Shaping a Minibinder Against a STAS/SEC14 Domain Protein

The starting design was a three-helix minibinder of 68 residues, modelled with its second helix lying along a largely hydrophobic surface of the target, a STAS/SEC14 domain-containing protein from a Gemmatimonadota bacterium. All structures and effects described here came from computation, not experiment.

Target sequence: MPVFTRYRDGVLVLTVDGDFTANELHRVAHGAFQDDATPQVVPVLLDMSGAAGLSAKSSEELKAMGSTFGAHRERIAGLAVVASSAVHDLFAEEGHFGGEAGMDLMACTAHADAREWLSTQA

Starting binder sequence: MKEVIKEFIELGYSDFAANVFFIFLLAFYVESVAEEKGVSEDDLSEEDREEARELIRSFREEMKKANQ

Co-folded model of the target and the binder:
């Protein structure tokens, strides 16, 4: 049940395809940051466009998913999350707190938009 | 939903971690409502979207309290 990762062209890509657990996401992210090929600080693309079963996750799983990325904050030059247009629109409107102080986080709907934004964060 | 937001913020994680958590919470909410209503996420009613905005406002309130 795939969460998988690939470092290529200066971007660490984490991909979710189908049903997944918070633990699978955690293990793949941790493994990617432990990989010798991964730079100490790297732009990250999290592709959630293929994700399923989010509505079935417990509150504890949702919290764990957030803390997974928080644990690697110092390694992340910027995080672009590829999600639905609904999530993008809602998050872009009023979704984050403190963002003007250098929040290196974006929601978008396509890899091209993610990679364009991430190129400004590397 | 407000309770989950409060619980995460009270754990004392960074603003970055809280915002990543909130993207996942929004995705959870949007998927849940779409499934309940039998529609695509892109076809949520204005009423459903306004409920999501209230979730966003709750997140902002709890973040503001935490950053006192």
């Amino acid at each position: 049940m795939p969460v998988f990762t690939r470092y290529r062209d200066g971007v660490l890509v984490l991909t979710v395809d189908g049903d997944f657990t918070a633990n699978e996401l955690h293990r793949v992210a941790h493994g990617a940051f432990q990989d010798d090929a991964t730079p100490q600080v790297v732009p990250v693309l999290l592709d959630m466009s293929g994700a399923a079963g989010l509505s079935a996750k417990s509150s504890e799983e949702l919290k764990a998913m957030g803390s997974t990325f928080g644990a690697h904050r110092e390694r992340i030059a910027g995080l672009a999350v590829v999600a639905s247009s609904a999530v993008h629109d809602l998050f872009a409107e009023e979704g984050h707190f403190g963002g003007e102080a250098g929040m290196d986080l974006m929601a978008c709907t396509a890899h091209a938009d993610a990679r364009e934004w991430l190129s400004t964060q590397a | 939903m407000k309770e989950v937001i409060k619980e995460f913020i009270e754990l004392g994680y960074s603003d970055f971690a809280a915002n990543v958590f909130f993207i996942f919470l929004l995705a959870f909410y949007v998927e849940s409502v779409a499934e309940e209503k039998g529609v695509s996420e892109d076809d949520l009613s204005e009423e459903d979207r306004e409920e999501a905005r209230e979730l966003i406002r709750s997140f902002r309130e709890e973040m503001k309290k935490a950053n006192q």

From that central helix, binder F16, V20, I23 and F24 reached target side chains including L46, F69, L79, V81 and L105. The first helix rested near target S59 and K63, and the third lay over target L90, forming salt bridges with target E93 and E94. Each trial made substitutions in the current lead, the best binder so far, and was compared with it.

Trial 1 introduced F8W and A27S, and predicted affinity decreased. Tryptophan in the first helix leaned on target K63 just as phenylalanine had, while serine in the second, like alanine, only grazed target L54 and V87. A hydroxyl beside these nonpolar residues may have been unfavorable, but the two effects were not separated. Both substitutions were discarded.

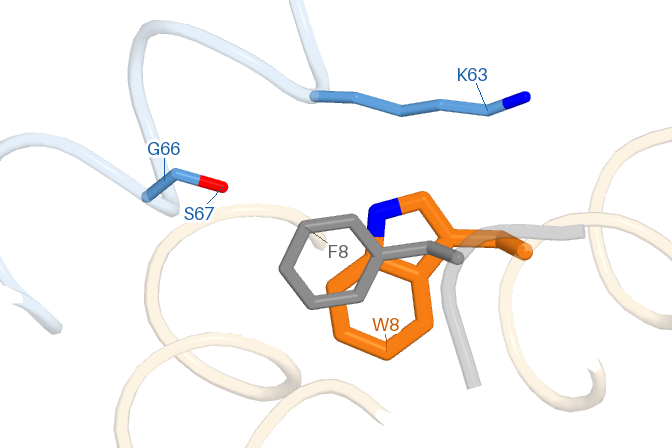
F8W near target K63, G66 and S67, with the old side chain gray, the new one orange and target residues blue. Throughout, dashed lines are the polar contacts of just the one model drawn; a bond that most other predictions lack is treated as absent in the text.

With L26I and F28N in trial 2, the binder's modelled hold tightened. In the central helix, position 26 kept target F91 but released L90. Binder F28 had rested against target S55 and L62; asparagine retained L62, reached L54 and hydrogen-bonded to the backbone of target L54 and K57. A small amide plausibly suited this exposed backbone better than a ring, although L26I may also have contributed. The pair became part of the current lead.

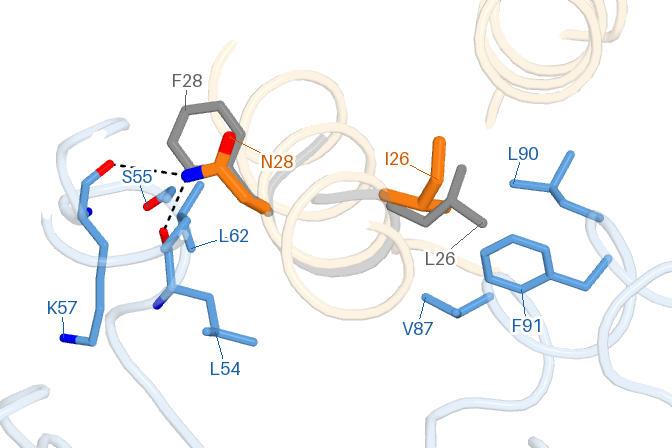
F28N and L26I with target L54, K57, L62, L90 and F91.

The F22L and A27I variant of trial 3 was probably a stronger binder than the current lead. Leucine preserved the contact of position 22 with target F91. Where alanine had scarcely reached target L54 and V87, isoleucine settled against both and against A83, suggesting that it filled a hydrophobic gap. Binder R49 also gained a salt bridge with target E93. Both substitutions were kept, with the credit undivided.

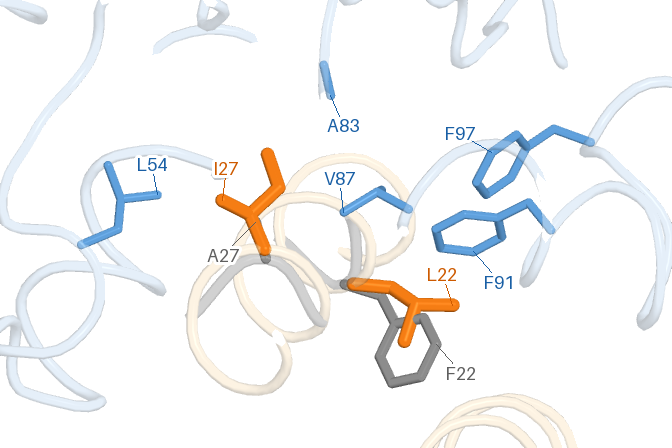
A27I and F22L among target L54, A83, V87, F91 and F97.

Trial 4 examined Y13E, which enhanced predicted binding. Tyrosine, in the loop before the central helix, had simply lain against target S67. Glutamate maintained that contact and added a hydrogen bond, as a carboxylate readily does with a serine hydroxyl. Farther away, binder N19, L22 and I56 engaged target H96, so the benefit may not have been wholly local. Y13E was carried forward.

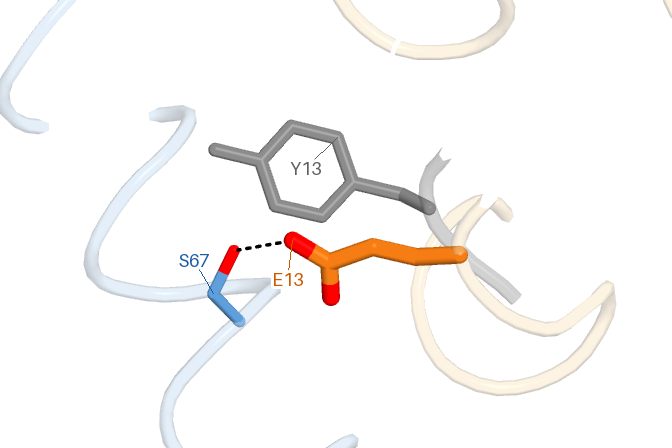
Y13E beside target S67.

In trial 5, V4L with K37S was predicted to be unfavorable. Valine in the first helix had touched target S59, and leucine extended to K63 as well. Position 37, in the central helix, stayed clear of the target with either side chain. Binder N19 and L22 lost target H96, which may have outweighed the added contact. Neither substitution was retained.

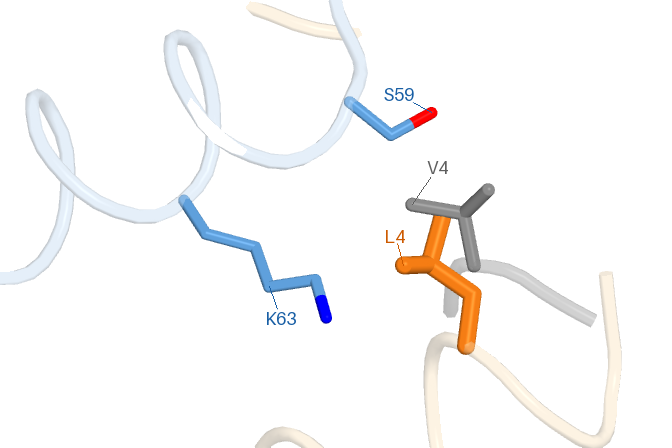
V4L beside target S59 and K63.

When trial 6 introduced A52V, computed affinity fell sharply. Both residues touched target L90 from the third helix, but with valine, binder R49 lost its salt bridge to target E93, and binder N19 and L22 left target H96. The branched side chain probably needed more room than this close approach allowed, displacing its neighbors. Alanine stayed.

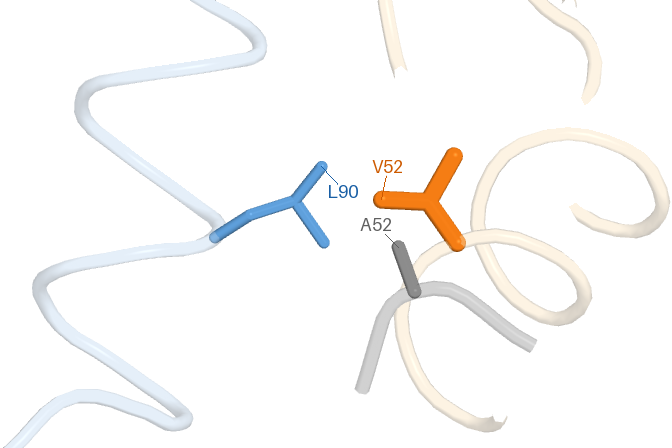
A52V against target L90.

With E10G and K37S in trial 7, the predicted hold remained about the same. Neither position, in the first and second helices respectively, made lasting contact with the target before or after, consistent with the neutral result. The current lead was unchanged.

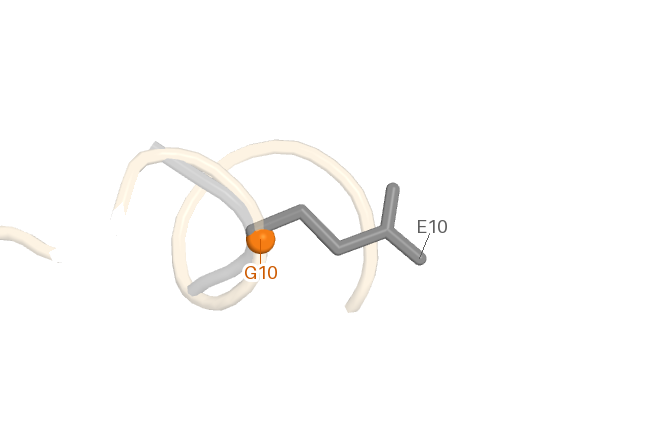
E10G, with no target residue close enough to be drawn.

The V4L and E51K variant of trial 8 was probably weaker than the current lead. This time leucine traded target S59 for K63, while the charge reversal in the third helix lay outside the interface. Binder N19, L22 and I56 all lost target H96. Leucine had now appeared in two weaker variants, though never alone, and this pair was also dropped.

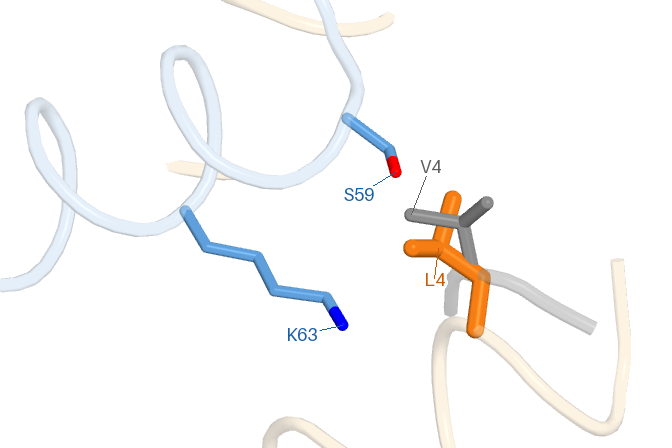
V4L near target S59 and K63.

Trial 9 examined E13Y with E41L, and modelled binding diminished. Restoring tyrosine removed the hydrogen bond to target S67. In the loop after the central helix, binder E41 had hydrogen-bonded to target S84, whereas leucine only brushed S84 and A86. Both changes took away a serine's polar partner, a likely reason for the decline. The glutamates were retained.

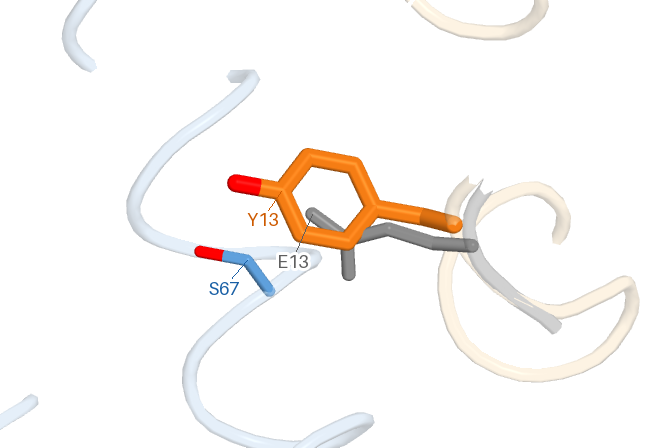
E13Y beside target S67.

In trial 10, E31D with A52I was predicted to be strongly unfavorable. From the central helix, glutamate had hydrogen-bonded to the backbone of target L54 and S55; aspartate, one carbon shorter, merely touched S55. Isoleucine at position 52 still met target L90, but contacts with target H96 were lost, as with valine. Short reach and crowding may both have contributed, and the pair was rejected.

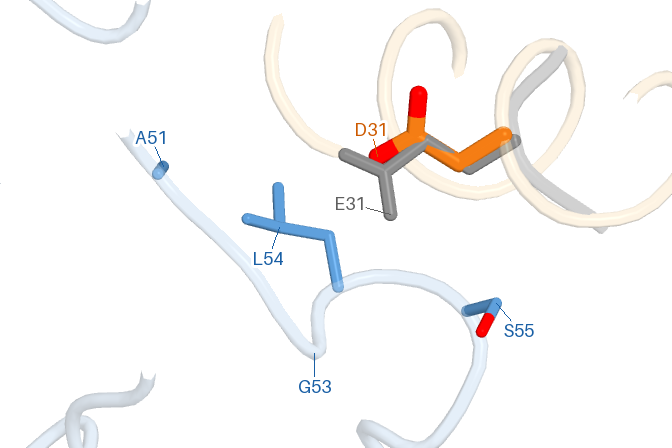
E31D near target A51, G53, L54 and S55.

When trial 11 introduced K37S alone, predicted affinity decreased. Neither lysine nor serine engaged the target, yet binder N19 and L22 lost target H96. No direct contact explained this, and the same substitution had been tolerated alongside E10G. It was not kept, and its effect here meant that V4L could not be assigned the blame for trial 5.

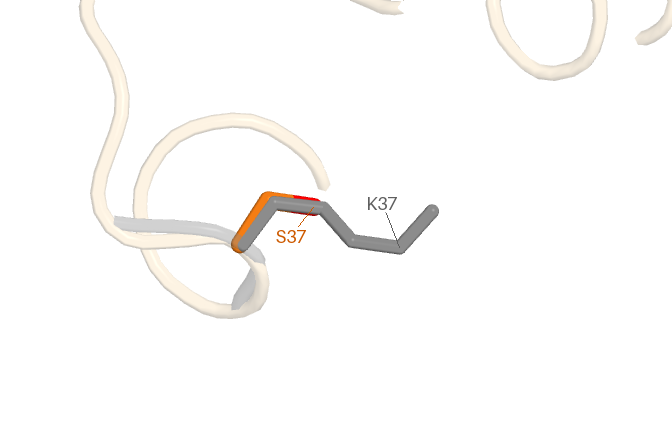
K37S, with no target residue close enough to be drawn.

With F21W and L22F in trial 12, the modelled hold loosened greatly. Tryptophan met the same target residues as phenylalanine, L62 and K63, while position 22 kept target F91 but lost H96. The salt bridge from binder R60 to target E94 also disappeared. Enlarging adjacent residues may have kept the central helix from seating properly. Both were discarded.

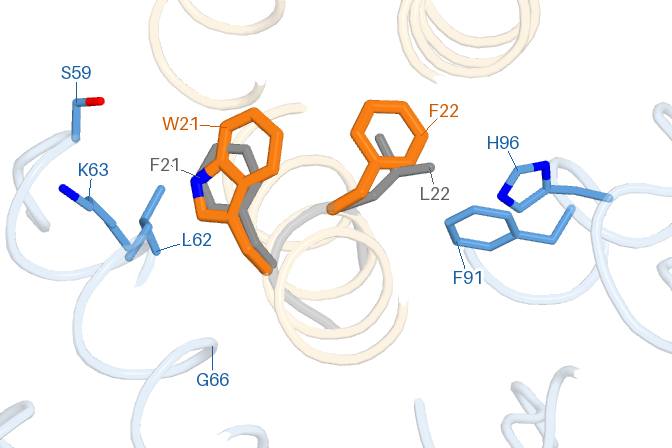
F21W and L22F with target L62, K63, F91 and H96.

The I56L and F59K variant of trial 13 was probably a far weaker binder than the current lead. In the third helix, I56 had fitted against target L90, F91, E94 and H96; leucine retained only E94. Binder F59 had covered target H96, but lysine instead hydrogen-bonded to target S59, in a different part of the site. This suggested that the binder had shifted after losing its hydrophobic fit. Neither change was adopted.

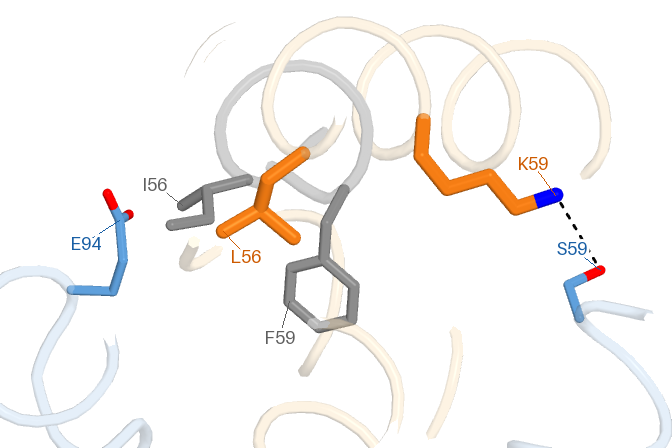
I56L and F59K with target S59 and E94, the old binder laid onto the new pose.

Trial 14 examined E13K with N28L, which reduced predicted binding. Lysine gave up the hydrogen bond to target S67 and hardly reached it. Leucine preserved the contacts of position 28 with target L54 and L62, but its side chain could not bond to the L54 backbone. Either lost hydrogen bond could have mattered, and E13 and N28 remained.

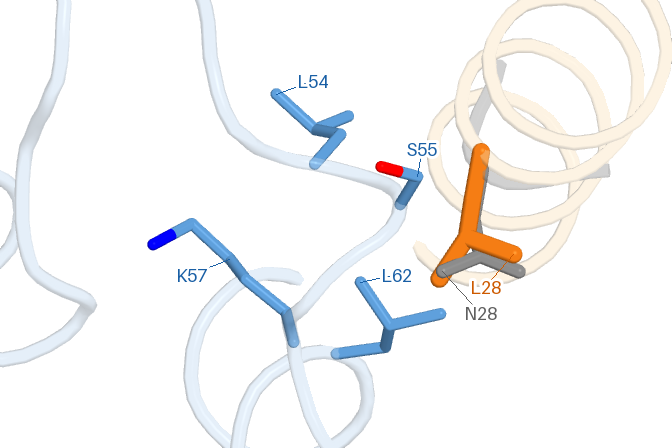
N28L near target L54, S55, K57 and L62.

In trial 15, E7W with R60H was computed to be unfavorable. Binder E7 had formed a salt bridge with target K63, whereas tryptophan found no stable partner. In the third helix, R60 had paired with target E94 and hydrogen-bonded to its backbone and to H96. Histidine, shorter and mostly uncharged, only skimmed H96. The lost charge pairs offered a plausible explanation, and the variant was set aside.

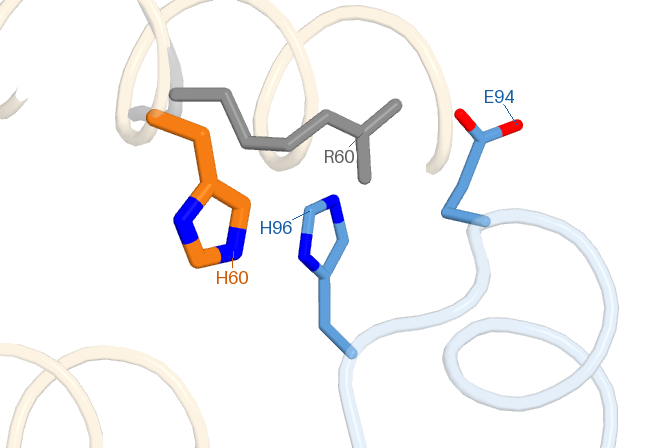
R60H near target E94 and H96.

When trial 16 introduced I23T and N28S, expected affinity dropped. Binder I23 had nestled among target V81, F91, F97 and L105; the smaller, more polar threonine reached only V81 and F91. Serine kept the hydrogen bond to the target L54 backbone but lost L62. Both probably left hydrophobic surface less well covered, and neither was retained.

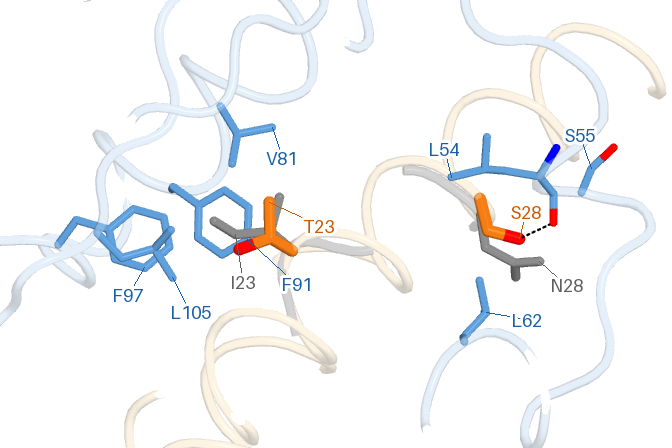
I23T and N28S among target L54, L62, V81, F91, F97 and L105.

With F16E and F21Y in trial 17, the predicted hold loosened. Binder F16 had lain against target F69, R73, I76 and L79. Glutamate formed a salt bridge with R73 and touched G102 and M103, but abandoned the hydrophobic cluster. Tyrosine kept target L62 and K63 and added a hydrogen bond to target S59. The new polar bonds apparently did not repay the lost packing, so both phenylalanines stayed.

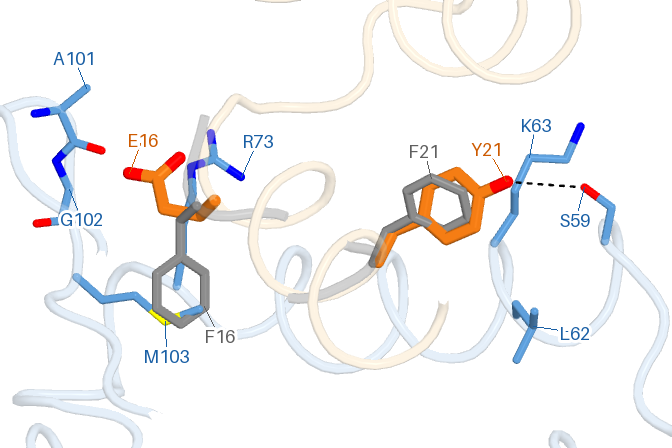
F16E and F21Y with target S59, L62, K63, R73, G102 and M103.

The V4I and S58F variant of trial 18 was probably stronger than the current lead. Isoleucine touched target S59 as valine had, and position 58 in the third helix remained off the interface. Binder F24 even lost target G66. The contacts did not explain the gain or show which substitution produced it. Both were carried forward.

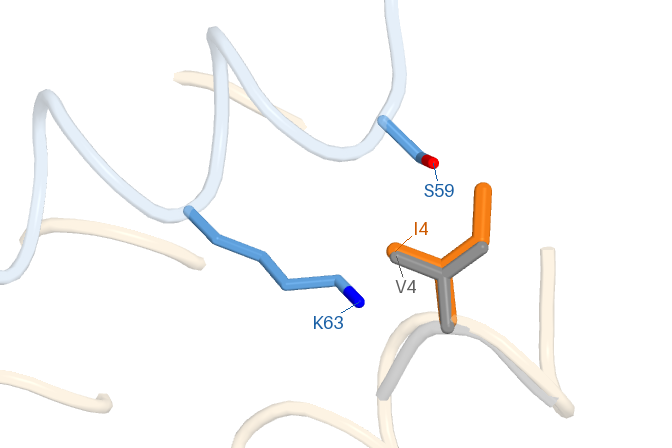
V4I beside target S59 and K63.

Trial 19 examined N19A with S32L, both in the central helix, and predicted binding diminished. Asparagine had hydrogen-bonded to target H96 and touched F97 and M103; alanine kept only F97. Leucine made fuller contact with target S55 than serine had, but binder L22 and I56 lost target H96. Loosening around that histidine may have outweighed the gain, and the pair was dropped.

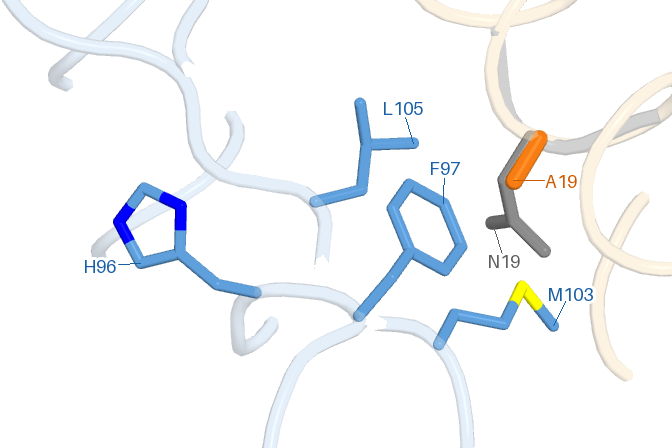
N19A near target H96, F97, M103 and L105.

The best design overall was the one from trial 18, carrying V4I, Y13E, F22L, L26I, A27I, F28N and S58F. It was predicted to bind far better than the starting design, with a confidently modelled interface.

Final binder sequence: MKEIIKEFIELGESDFAANVFLIFLIINYVESVAEEKGVSEDDLSEEDREEARELIRFFREEMKKANQ

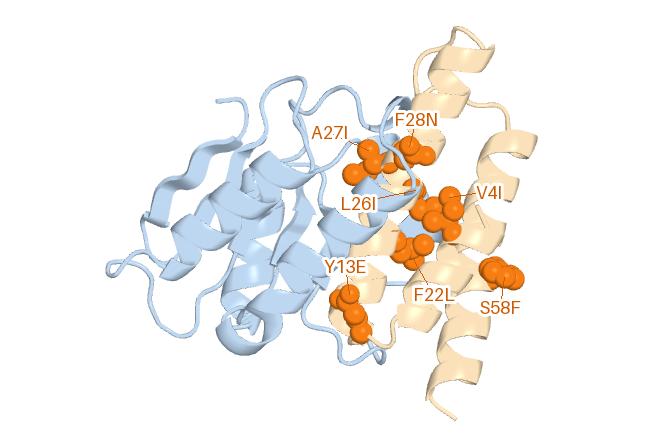
The final complex, with the target pale blue, the binder pale orange and side chains that differ from the start shown as orange spheres.

The predictions favored a hydrophobic central helix edged with well-placed polar groups, although most substitutions were tested in pairs. Binder F16, V20, I23 and F24 covered the nonpolar surface around target F69, L79, V81 and L105, with F21 against target L62 and K63. Medium-sized aliphatic residues suited binder positions 22 and 26, beside target F91, and position 27, between target L54 and V87. In the third helix, the predictions favored a small alanine at position 52 against target L90, with I56 and F59 beside target H96.

Around this core, they favored glutamates at binder positions 13 and 41 for target S67 and S84, and N28 and the long E31 side chain for the target backbone at L54 and S55. Binder E7 complemented target K63, while arginines in the third helix complemented target E93 and E94. Contacts from binder N19, L22 and R60 to target H96 appeared worth preserving, since many weaker variants lost some of them. The changes to avoid, on these predictions, were branched residues at binder position 52, larger rings at 21 and 22 together, polar replacements at 16 or 23, and side chains unable to maintain the hydrogen bonds and salt bridges at the rim.